# Substitutions in an antibody Fv against EsxB

An arginine on the helical surface of EsxB, an ESAT-6-like protein from Mycobacteriaceae, meets both chains of the starting antibody Fv. It hydrogen-bonds to the backbone of each while lying close to the like charge of a light-chain arginine.

Target sequence: MHTDEPGMAQAASSFEGTAAALKGHLNMIRGIAEGLVPVFRGQTGTAFQASVARYEQAQGPLIAELDGISQNIRESGLSYGSTDSDGAALMQTSIQNL

Starting design: VH: EVKLVESEGGLVQPGSSMKFSCTASGFTFKNYDMAWVRQVPGKGLEWVANINDDGSKIDYLDSLKSRFIISRDNAKNILYLQMSSLKSEDTATYYCARDLFGGYFTYWGQGTTLTVSS VL: DIVMTQSQKFMSTSVGDRVSVTCKASQNILTRVAWYQQKPGQSPKALIYSANHRFSGVPDRFTGSGSGTDFTLTINNVQSEDLAYFCQQTFSGSITFGGGTKLEIK

Co-folded model of the target and the binder:
């Protein structure tokens, strides 16, 4: 595989941009739902808010995955001149601080 | 790597103003919503404000919105918190945070401490 | 505001144990919960979003569960550090945190 730091940064940015677009749609839907809270109440209003929450539940993991892919690309670009074990050790150290 | 670095904190008297900055690197800052969260001694974590990617939507903790202003400079990759009319209850460690979506904070800065004391 | 209650402030455990940290919301918040870990003097670290999804890079010994009002963070193979765990809700555009639970490792 050809390794290319500028190309990897551009790929990472593309995943960030895609995640941002999905978040933009989610934020718009959430804003509409928030505006309806005072005027769309009762069981039907609650069911509507639950539907918006289910949409967020489905979209959240996708946004998170794209964000994670972007970060992995950036970190691999920083360490691509080293062994896979060096990259794995760096990732493991970060996790161990959790 | 994602880095969020808050500006230096300080000790100020009640009624003073203070501005924190948070310098972001390692990601495309303009694509991310950002937030300030503070940790009040003895009380724990308290959300302060969030600002969306282009700065067009801002939300505050209701008790703070008359005194605190969140803003961002996407050209410089800097998040700001302007605080005015400071009170002793504003004493806290302030964290810059990157929102994944919907108020789930993936990355946090190391924090900067404000002490408001007469 | 939605109150997030972590009723146990301290829990004693041992390295290698399985422990469950609980959090109760004052109203139905569906699955809009996150969990964070914090060491003394350090910033929070993200663990779980949307009740049961791990943030990228979080080891699978951390699992989240629950919906509605009752939420649990399960920690398998507890490590040898004194750590605090906080829940967070993000329902209806507001954000509040639980008071935290400290693990005391013996």
């Amino acid at each position: 595989m050809h390794t290319d730091e500028p190309g990897m940064a551009q790929a990472a940015s593309s995943f960030e941009g895609t995640a941002a677009a999905l978040k933009g749609h989610l934020n718009m839907i959430r804003g509409i739902a928030e505006g309806l809270v005072p005027v769309f109440r009762g069981q039907t209003g609650t069911a509507f808010q639950a539907s918006v929450a289910r949409y967020e539940q489905a979209q959240g993991p996708l946004i998170a995955e794209l964000d994670g892919i972007s970060q992995n690309i950036r970190e691999s670009g920083l360490s691509y001149g080293s062994t896979d074990s060096d990259g794995a050790a760096l990732m493991q150290t970060s996790i161990q601080n959790l | 790597e994602v880095k969020l670095v808050e500006s230096e904190g300080g000790l100020v008297q009640p009624g003073s103003s203070m501005k924190f900055s948070c310098t972001a690197s390692g990601f495309t800052f303009k694509n991310y919503d950002m937030a300030w969260v503070r940790q009040v001694p003895g009380k724990g974590l308290e959300w302060v404000a969030n600002i969306n990617d282009d700065g067009s939507k801002i939300d505050y903790l209701d008790s703070l919105k008359s005194r605190f202003i969140i803003s961002r400079d996407n050209a410089k990759n800097i998040l700001y918190l302007q605080m005015s009319s400071l009170k002793s209850e504003d004493t806290a460690t302030y964290y810059c945070a990157r929102d994944l979506f919907g108020g789930y904070f993936t990355y946090w800065g190391q924090g900067t401490t404000l002490t408001v004391s007469s | 505001d939605i109150v997030m209650t972590q009723s146990q402030k301290f829990m004693s455990t041992s390295v290698g144990d399985r422990v469950s940290v609980t959090c109760k919301a004052s109203q139905n918040i569906l699955t809009r919960v996150a969990w964070y870990q914090q060491k003394p003097g350090q910033s929070p670290k993200a663990l779980i979003y949307s009740a049961n999804h791990r943030f990228s890079g979080v080891p699978d010994r951390f699992t989240g569960s629950g919906s509605g009002t009752d939420f649990t963070l399960t920690i398998n193979n507890v490590q040898s550090e004194d750590l605090a765990y906080f829940c967070q809700q993000t329902f209806s555009g507001s954000i509040t945190f639980g008071g935290g639970t400290k693990l005391e490792i013996k």

All structures and binding effects here are computed, not measured. Numbering is sequential along each chain, with no antibody scheme applied. Antibody residues are marked heavy-chain or light-chain, and unmarked residues belong to EsxB. Each step builds on the current lead, initially the starting design.

## Step 1: heavy-chain L100Y + light-chain L30G

Predicted affinity is much lower with heavy-chain L100Y + light-chain L30G. In the current lead, the CDR-H3 leucine rests against A64 and D67, and the CDR-L1 leucine against A53. The variant cannot be placed reliably, so crowding by tyrosine and lost packing at glycine are only possible explanations.

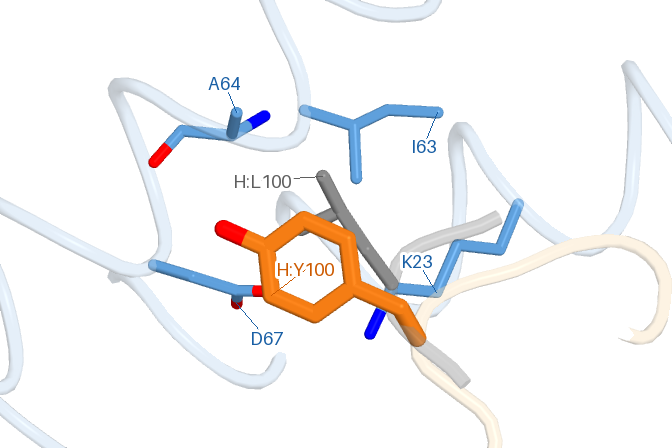
Heavy-chain L100Y, with the old side chain gray, the new one orange, and target K23, I63, A64 and D67 blue. Here and below, any dashes link polar atoms that lie close in one sampled model; a bond that most other predictions lack is treated as absent in the text.

## Step 2: heavy-chain F27Y + D33Y

Heavy-chain F27Y + D33Y is computed to be strongly unfavorable. Both original CDR-H1 residues only graze the target, the phenylalanine at E16 and R74, the aspartate at K23 and N27. No dependable binding geometry emerges, and those faint contacts do not explain the loss.

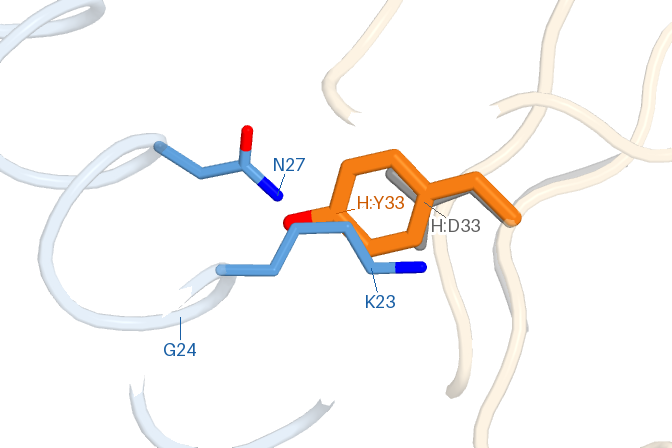
Heavy-chain D33Y, overlaid on the earlier design's pose, with target K23, G24 and N27.

## Step 3: heavy-chain F101I + light-chain S50N

Heavy-chain F101I + light-chain S50N gives far lower predicted affinity. The CDR-H3 phenylalanine spans K23, L26, G60 and I63, while the CDR-L2 serine's backbone hydrogen-bonds to Q57. A shorter, branched isoleucine may not cover the ring's patch, but the variant's placement is uncertain and either substitution could be responsible.

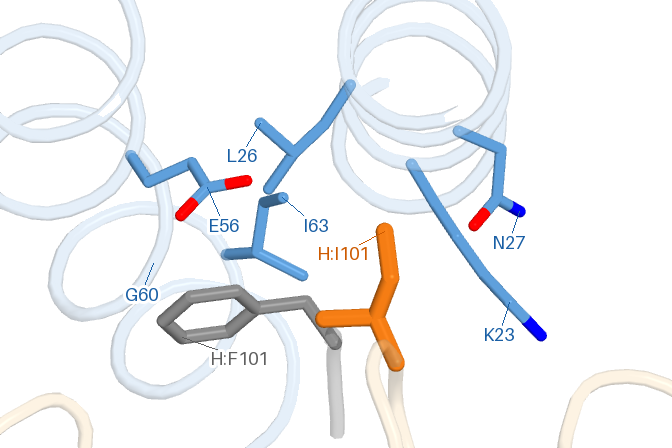
Heavy-chain F101I among target K23, L26, N27, E56, G60 and I63.

## Step 4: heavy-chain F101L + light-chain S56D

For heavy-chain F101L + light-chain S56D, predicted affinity is again much lower. Leucine remains hydrophobic but lacks the flat face that phenylalanine offers L26, G60 and I63. The aspartate adds charge where serine only skims G68. The modelled complex is too uncertain to show new contacts.

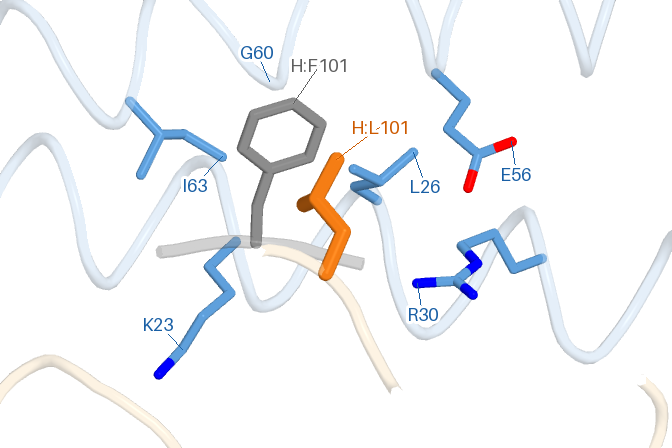
Heavy-chain F101L with target K23, L26, R30, E56, G60 and I63.

## Step 5: heavy-chain F101L + Y107W

The pair heavy-chain F101L + Y107W is computed to be unfavorable. Leucine keeps only I63 from the phenylalanine's patch, and tryptophan loses the tyrosine's faint touch on Q71. Light-chain R32 gains contact with E34, but hydrogen bonds disappear from light-chain T31 and H53 to Q57, and from light-chain T90 to R30. The repeated losses suggest that the phenylalanine ring helps seat the Fv.

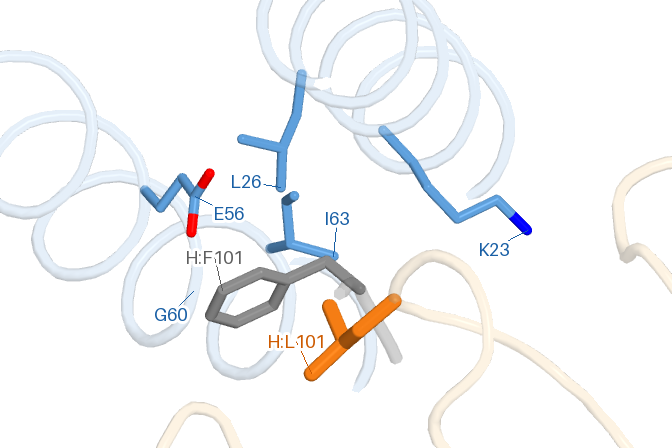
Heavy-chain F101L beside target K23, L26, E56, G60 and I63.

## Step 6: heavy-chain T28S + light-chain L30F

Predicted affinity is higher with heavy-chain T28S + light-chain L30F, and both enter the current lead. Where leucine reaches only A53, phenylalanine lies along T46, Q49, A50 and A53. Serine keeps the backbone hydrogen bond to E16 and rests against it, giving up threonine's side-chain bonds to E16 and R74.

Elsewhere, E56 gains hydrogen bonds from heavy-chain Y104 and light-chain S50, plus packing from light-chain R32. A broad ring plausibly suits a helix face left open by small alanines, though neither substitution is tested alone.

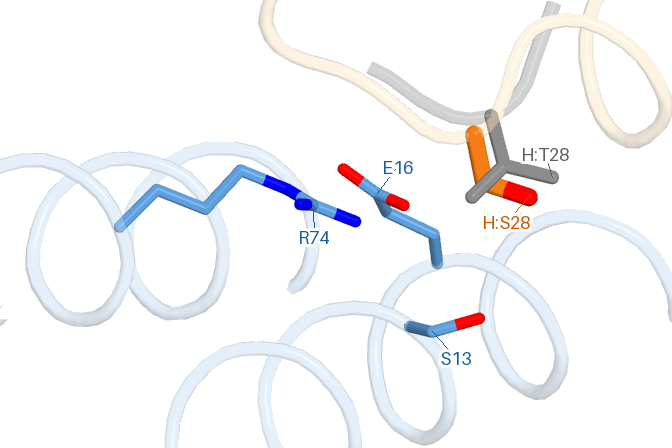
Heavy-chain T28S with target S13, E16 and R74.

## Step 7: heavy-chain K30S + G102F

Heavy-chain K30S + G102F lowers predicted affinity. Neither the lysine nor its replacement holds a target contact. The new phenylalanine meets L26, N27, R30 and E56, but glycine's backbone bond to R30 goes, as do the contacts of heavy-chain F101 and Y104 with E56. The added bulk may displace more useful interactions than it supplies.

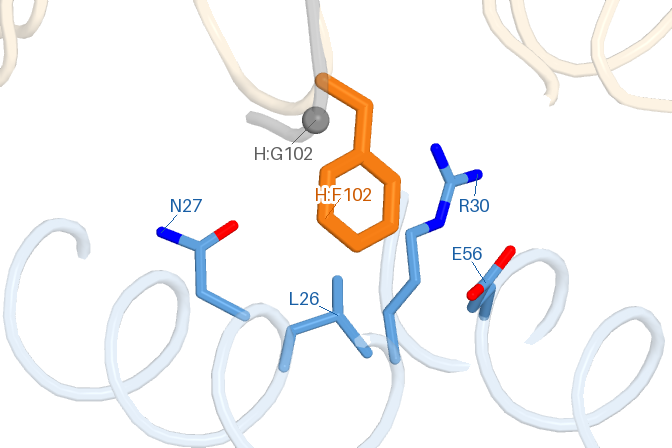
Heavy-chain G102F among target L26, N27, R30 and E56.

## Step 8: heavy-chain Y32F + light-chain F91I

Combining heavy-chain Y32F + light-chain F91I is computed to be highly unfavorable. Without its hydroxyl, the heavy-chain ring stays against E16 but loses its hydrogen bond and packing with D67. The isoleucine leaves V37 and only brushes R30, and heavy-chain Y104 loses its bond to E56. New salt bridges from heavy-chain D33 and D53 to K23 apparently cannot compensate.

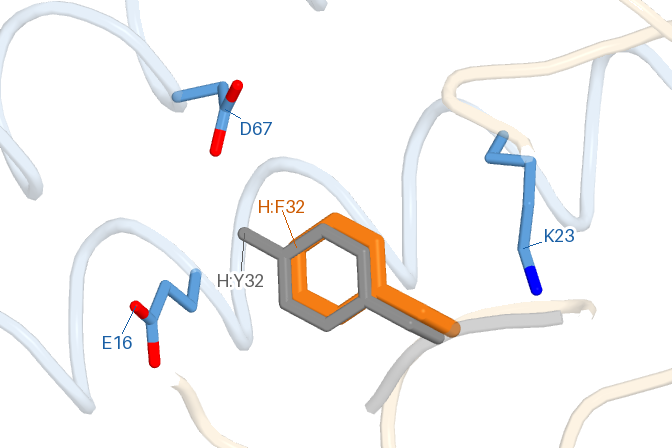
Heavy-chain Y32F with target E16, K23 and D67.

## Step 9: heavy-chain F101L + Y104W

With heavy-chain F101L + Y104W, predicted affinity is far lower. Leucine contacts K23 and L26, abandoning E56, G60 and I63. Tryptophan trades the tyrosine's hydrogen bond to E56 for a glancing contact with R30. Light-chain hydrogen bonds to E56 and Q57 are also lost, suggesting that changes in CDR-H3 unsettle the neighboring polar network.

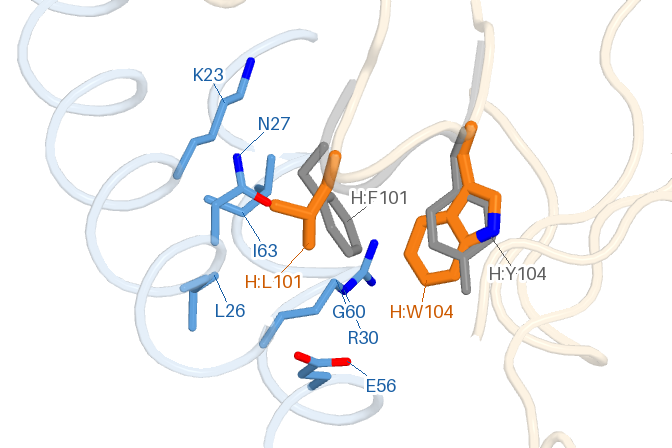
Heavy-chain F101L + Y104W with target K23, L26, R30, E56, G60 and I63.

## Step 10: heavy-chain G26E + light-chain F30S

Heavy-chain G26E + light-chain F30S is computed to be unfavorable. The glutamate gains a backbone hydrogen bond to R74, but serine reduces the ring's coverage from T46 to A53 to a faint touch on A53. Heavy-chain F101 and Y104 also lose hold of E56. This fits a role for the light-chain ring, without isolating it.

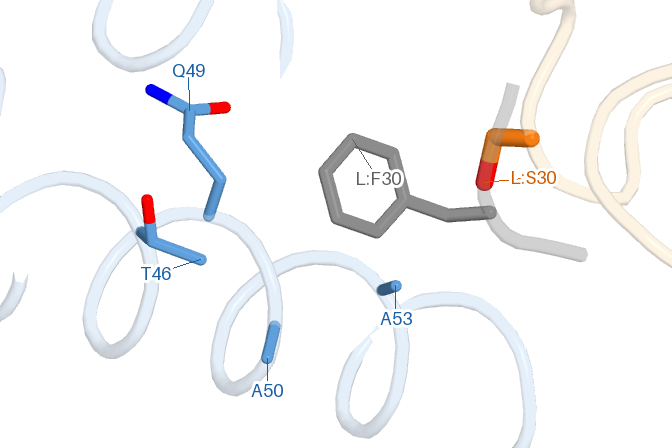
Light-chain F30S facing target T46, Q49, A50 and A53.

## Step 11: heavy-chain R98T + light-chain F30R

Much lower predicted affinity follows heavy-chain R98T + light-chain F30R. Threonine cannot reproduce the heavy-chain arginine's salt bridge to D67, and the incoming light-chain arginine brings charge to the uncharged patch around A50. Either could be costly, but no trustworthy arrangement of the complex is available to check.

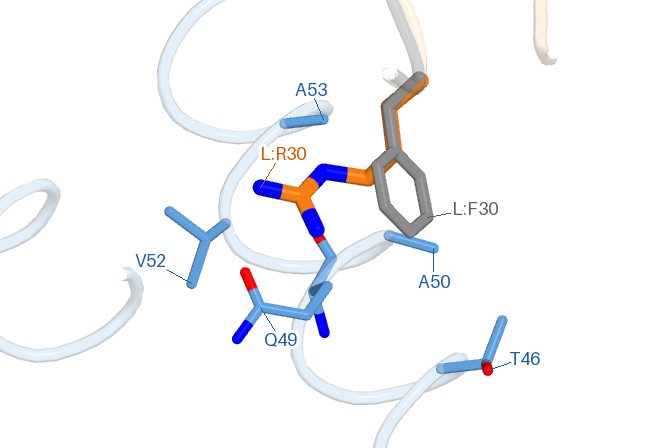
Light-chain F30R, superimposed on the earlier design's pose, with target T46, Q49, A50, V52 and A53.

## Step 12: heavy-chain Y107L + light-chain Y49Q

Predicted affinity is lower for heavy-chain Y107L + light-chain Y49Q. Leucine drops a marginal contact with Q71. The light-chain framework tyrosine lies over G60 and A64, whereas glutamine meets P61 instead, and light-chain T31 exchanges its hydrogen bond to Q57 for packing. The small glycine and alanine probably accommodate a ring better than a flexible amide.

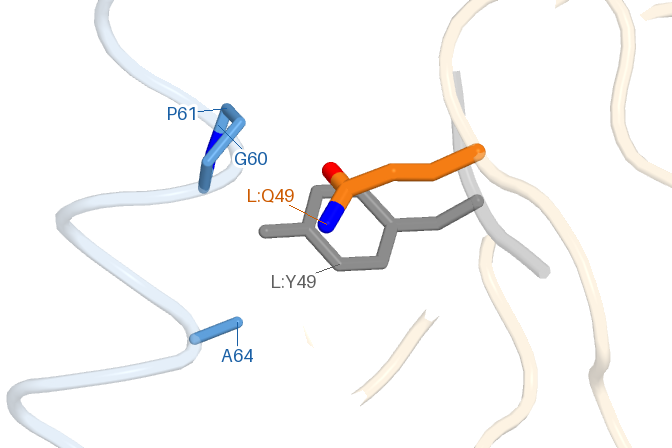
Light-chain Y49Q beside target G60, P61 and A64.

## Step 13: heavy-chain Y107P + light-chain Y49K

Heavy-chain Y107P + light-chain Y49K is computed to be very unfavorable. Lysine replaces the ring over G60 and A64 with a charge that neither can pair with, and proline may distort the base of CDR-H3, near Q71. Both ideas remain conjecture because the variant's binding mode is unresolved.

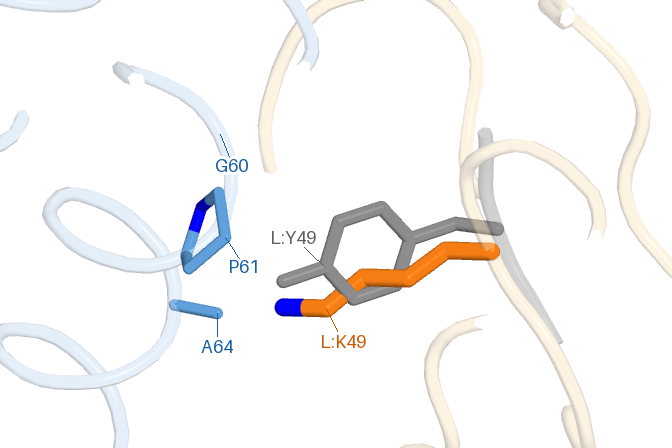
Light-chain Y49K, laid over the earlier design's pose, with target G60, P61 and A64.

## Step 14: heavy-chain L100G + light-chain R32L

After heavy-chain L100G + light-chain R32L, predicted affinity is far lower. Glycine preserves a backbone bond to K23 but has no side chain to lay against A64 and D67. The light-chain leucine removes the like charge near R30 and still touches E56, yet forfeits the salt bridge. Hydrogen bonds from light-chain T31 and H53 to Q57 vanish too. Any relief of repulsion seems outweighed.

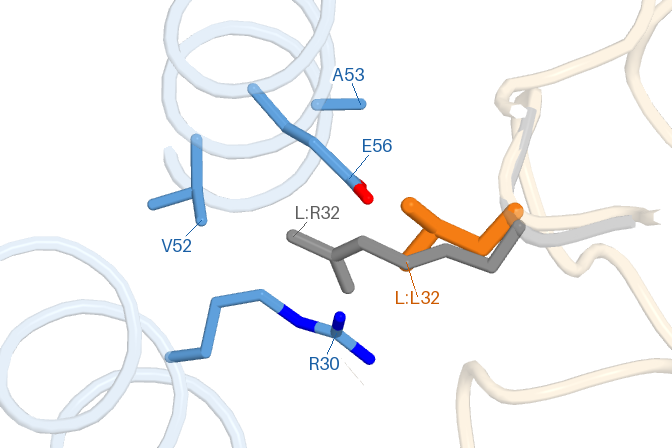
Light-chain R32L with target R30, V52, A53 and E56.

## Step 15: heavy-chain N31E + light-chain F91Y

Together, heavy-chain N31E + light-chain F91Y are computed to be strongly unfavorable. Asparagine's packing against E16 and phenylalanine's against V37 both fade to slight contacts. Glutamate may be repelled by E16, and the added hydroxyl may sit poorly beside nonpolar V37, though these modest shifts do not fully explain so large a loss.

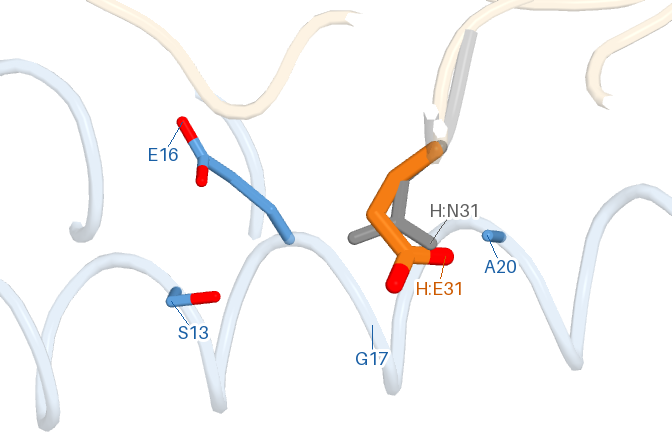
Heavy-chain N31E near target S13, E16, G17 and A20.

## Step 16: heavy-chain T106A + light-chain T90N

Heavy-chain T106A + light-chain T90N is computed to be favorable, and both join the current lead. The CDR-L3 asparagine retains the backbone hydrogen bond to R30 and adds one through its side chain, whose amide oxygen is a natural acceptor for arginine. Heavy-chain D33 also gains a bond to N27. Heavy-chain position 106 has no persistent contact before or after, so the new bonds are the likelier explanation, although alanine could act indirectly.

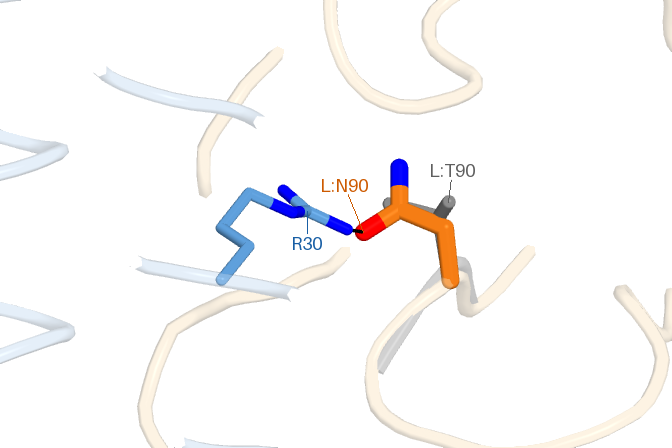
Light-chain T90N with target R30.

## The resulting design

The best design comes from step 16 and carries heavy-chain T28S + T106A and light-chain L30F + T90N. Its interface is modelled with confidence, and its predicted affinity is much higher than the starting design's.

Final design: VH: EVKLVESEGGLVQPGSSMKFSCTASGFSFKNYDMAWVRQVPGKGLEWVANINDDGSKIDYLDSLKSRFIISRDNAKNILYLQMSSLKSEDTATYYCARDLFGGYFAYWGQGTTLTVSS VL: DIVMTQSQKFMSTSVGDRVSVTCKASQNIFTRVAWYQQKPGQSPKALIYSANHRFSGVPDRFTGSGSGTDFTLTINNVQSEDLAYFCQQNFSGSITFGGGTKLEIK

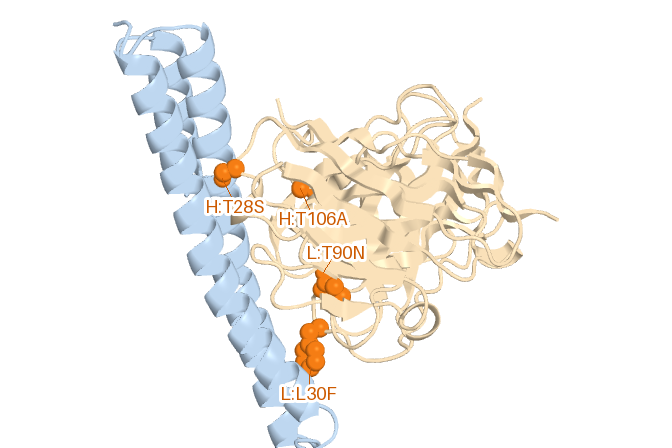
The whole final complex, with the target pale blue, the binder pale orange, and side chains that differ from the start as orange spheres.

## What EsxB wants from a binder

Because substitutions come in pairs, preferences at single positions are inferred. The predictions favor aromatic rings over small or nonpolar helix residues: heavy-chain F101 across L26, G60 and I63, light-chain F30 from T46 to A53, light-chain Y49 over G60 and A64, and light-chain F91 at V37. Heavy-chain L100 adds aliphatic packing at A64.

They also favor matched polar partners. D67 takes a salt bridge from heavy-chain R98 and a hydrogen bond from heavy-chain Y32. E56 likewise pairs with an arginine and hydroxyls, from light-chain R32 and S50 and heavy-chain Y104. Q57 bonds to light-chain T31 and H53, while E16 suits the neutral heavy-chain S28 and N31. The target's R30 is best met by the backbone of heavy-chain G102 and the amide of light-chain N90.

The predictions disfavor replacing those rings with aliphatic or polar side chains, adding bulk at heavy-chain position 102, placing charge on uncharged patches or an acid beside E16, and giving up the bonds to E56, Q57 or D67 for extra contact elsewhere.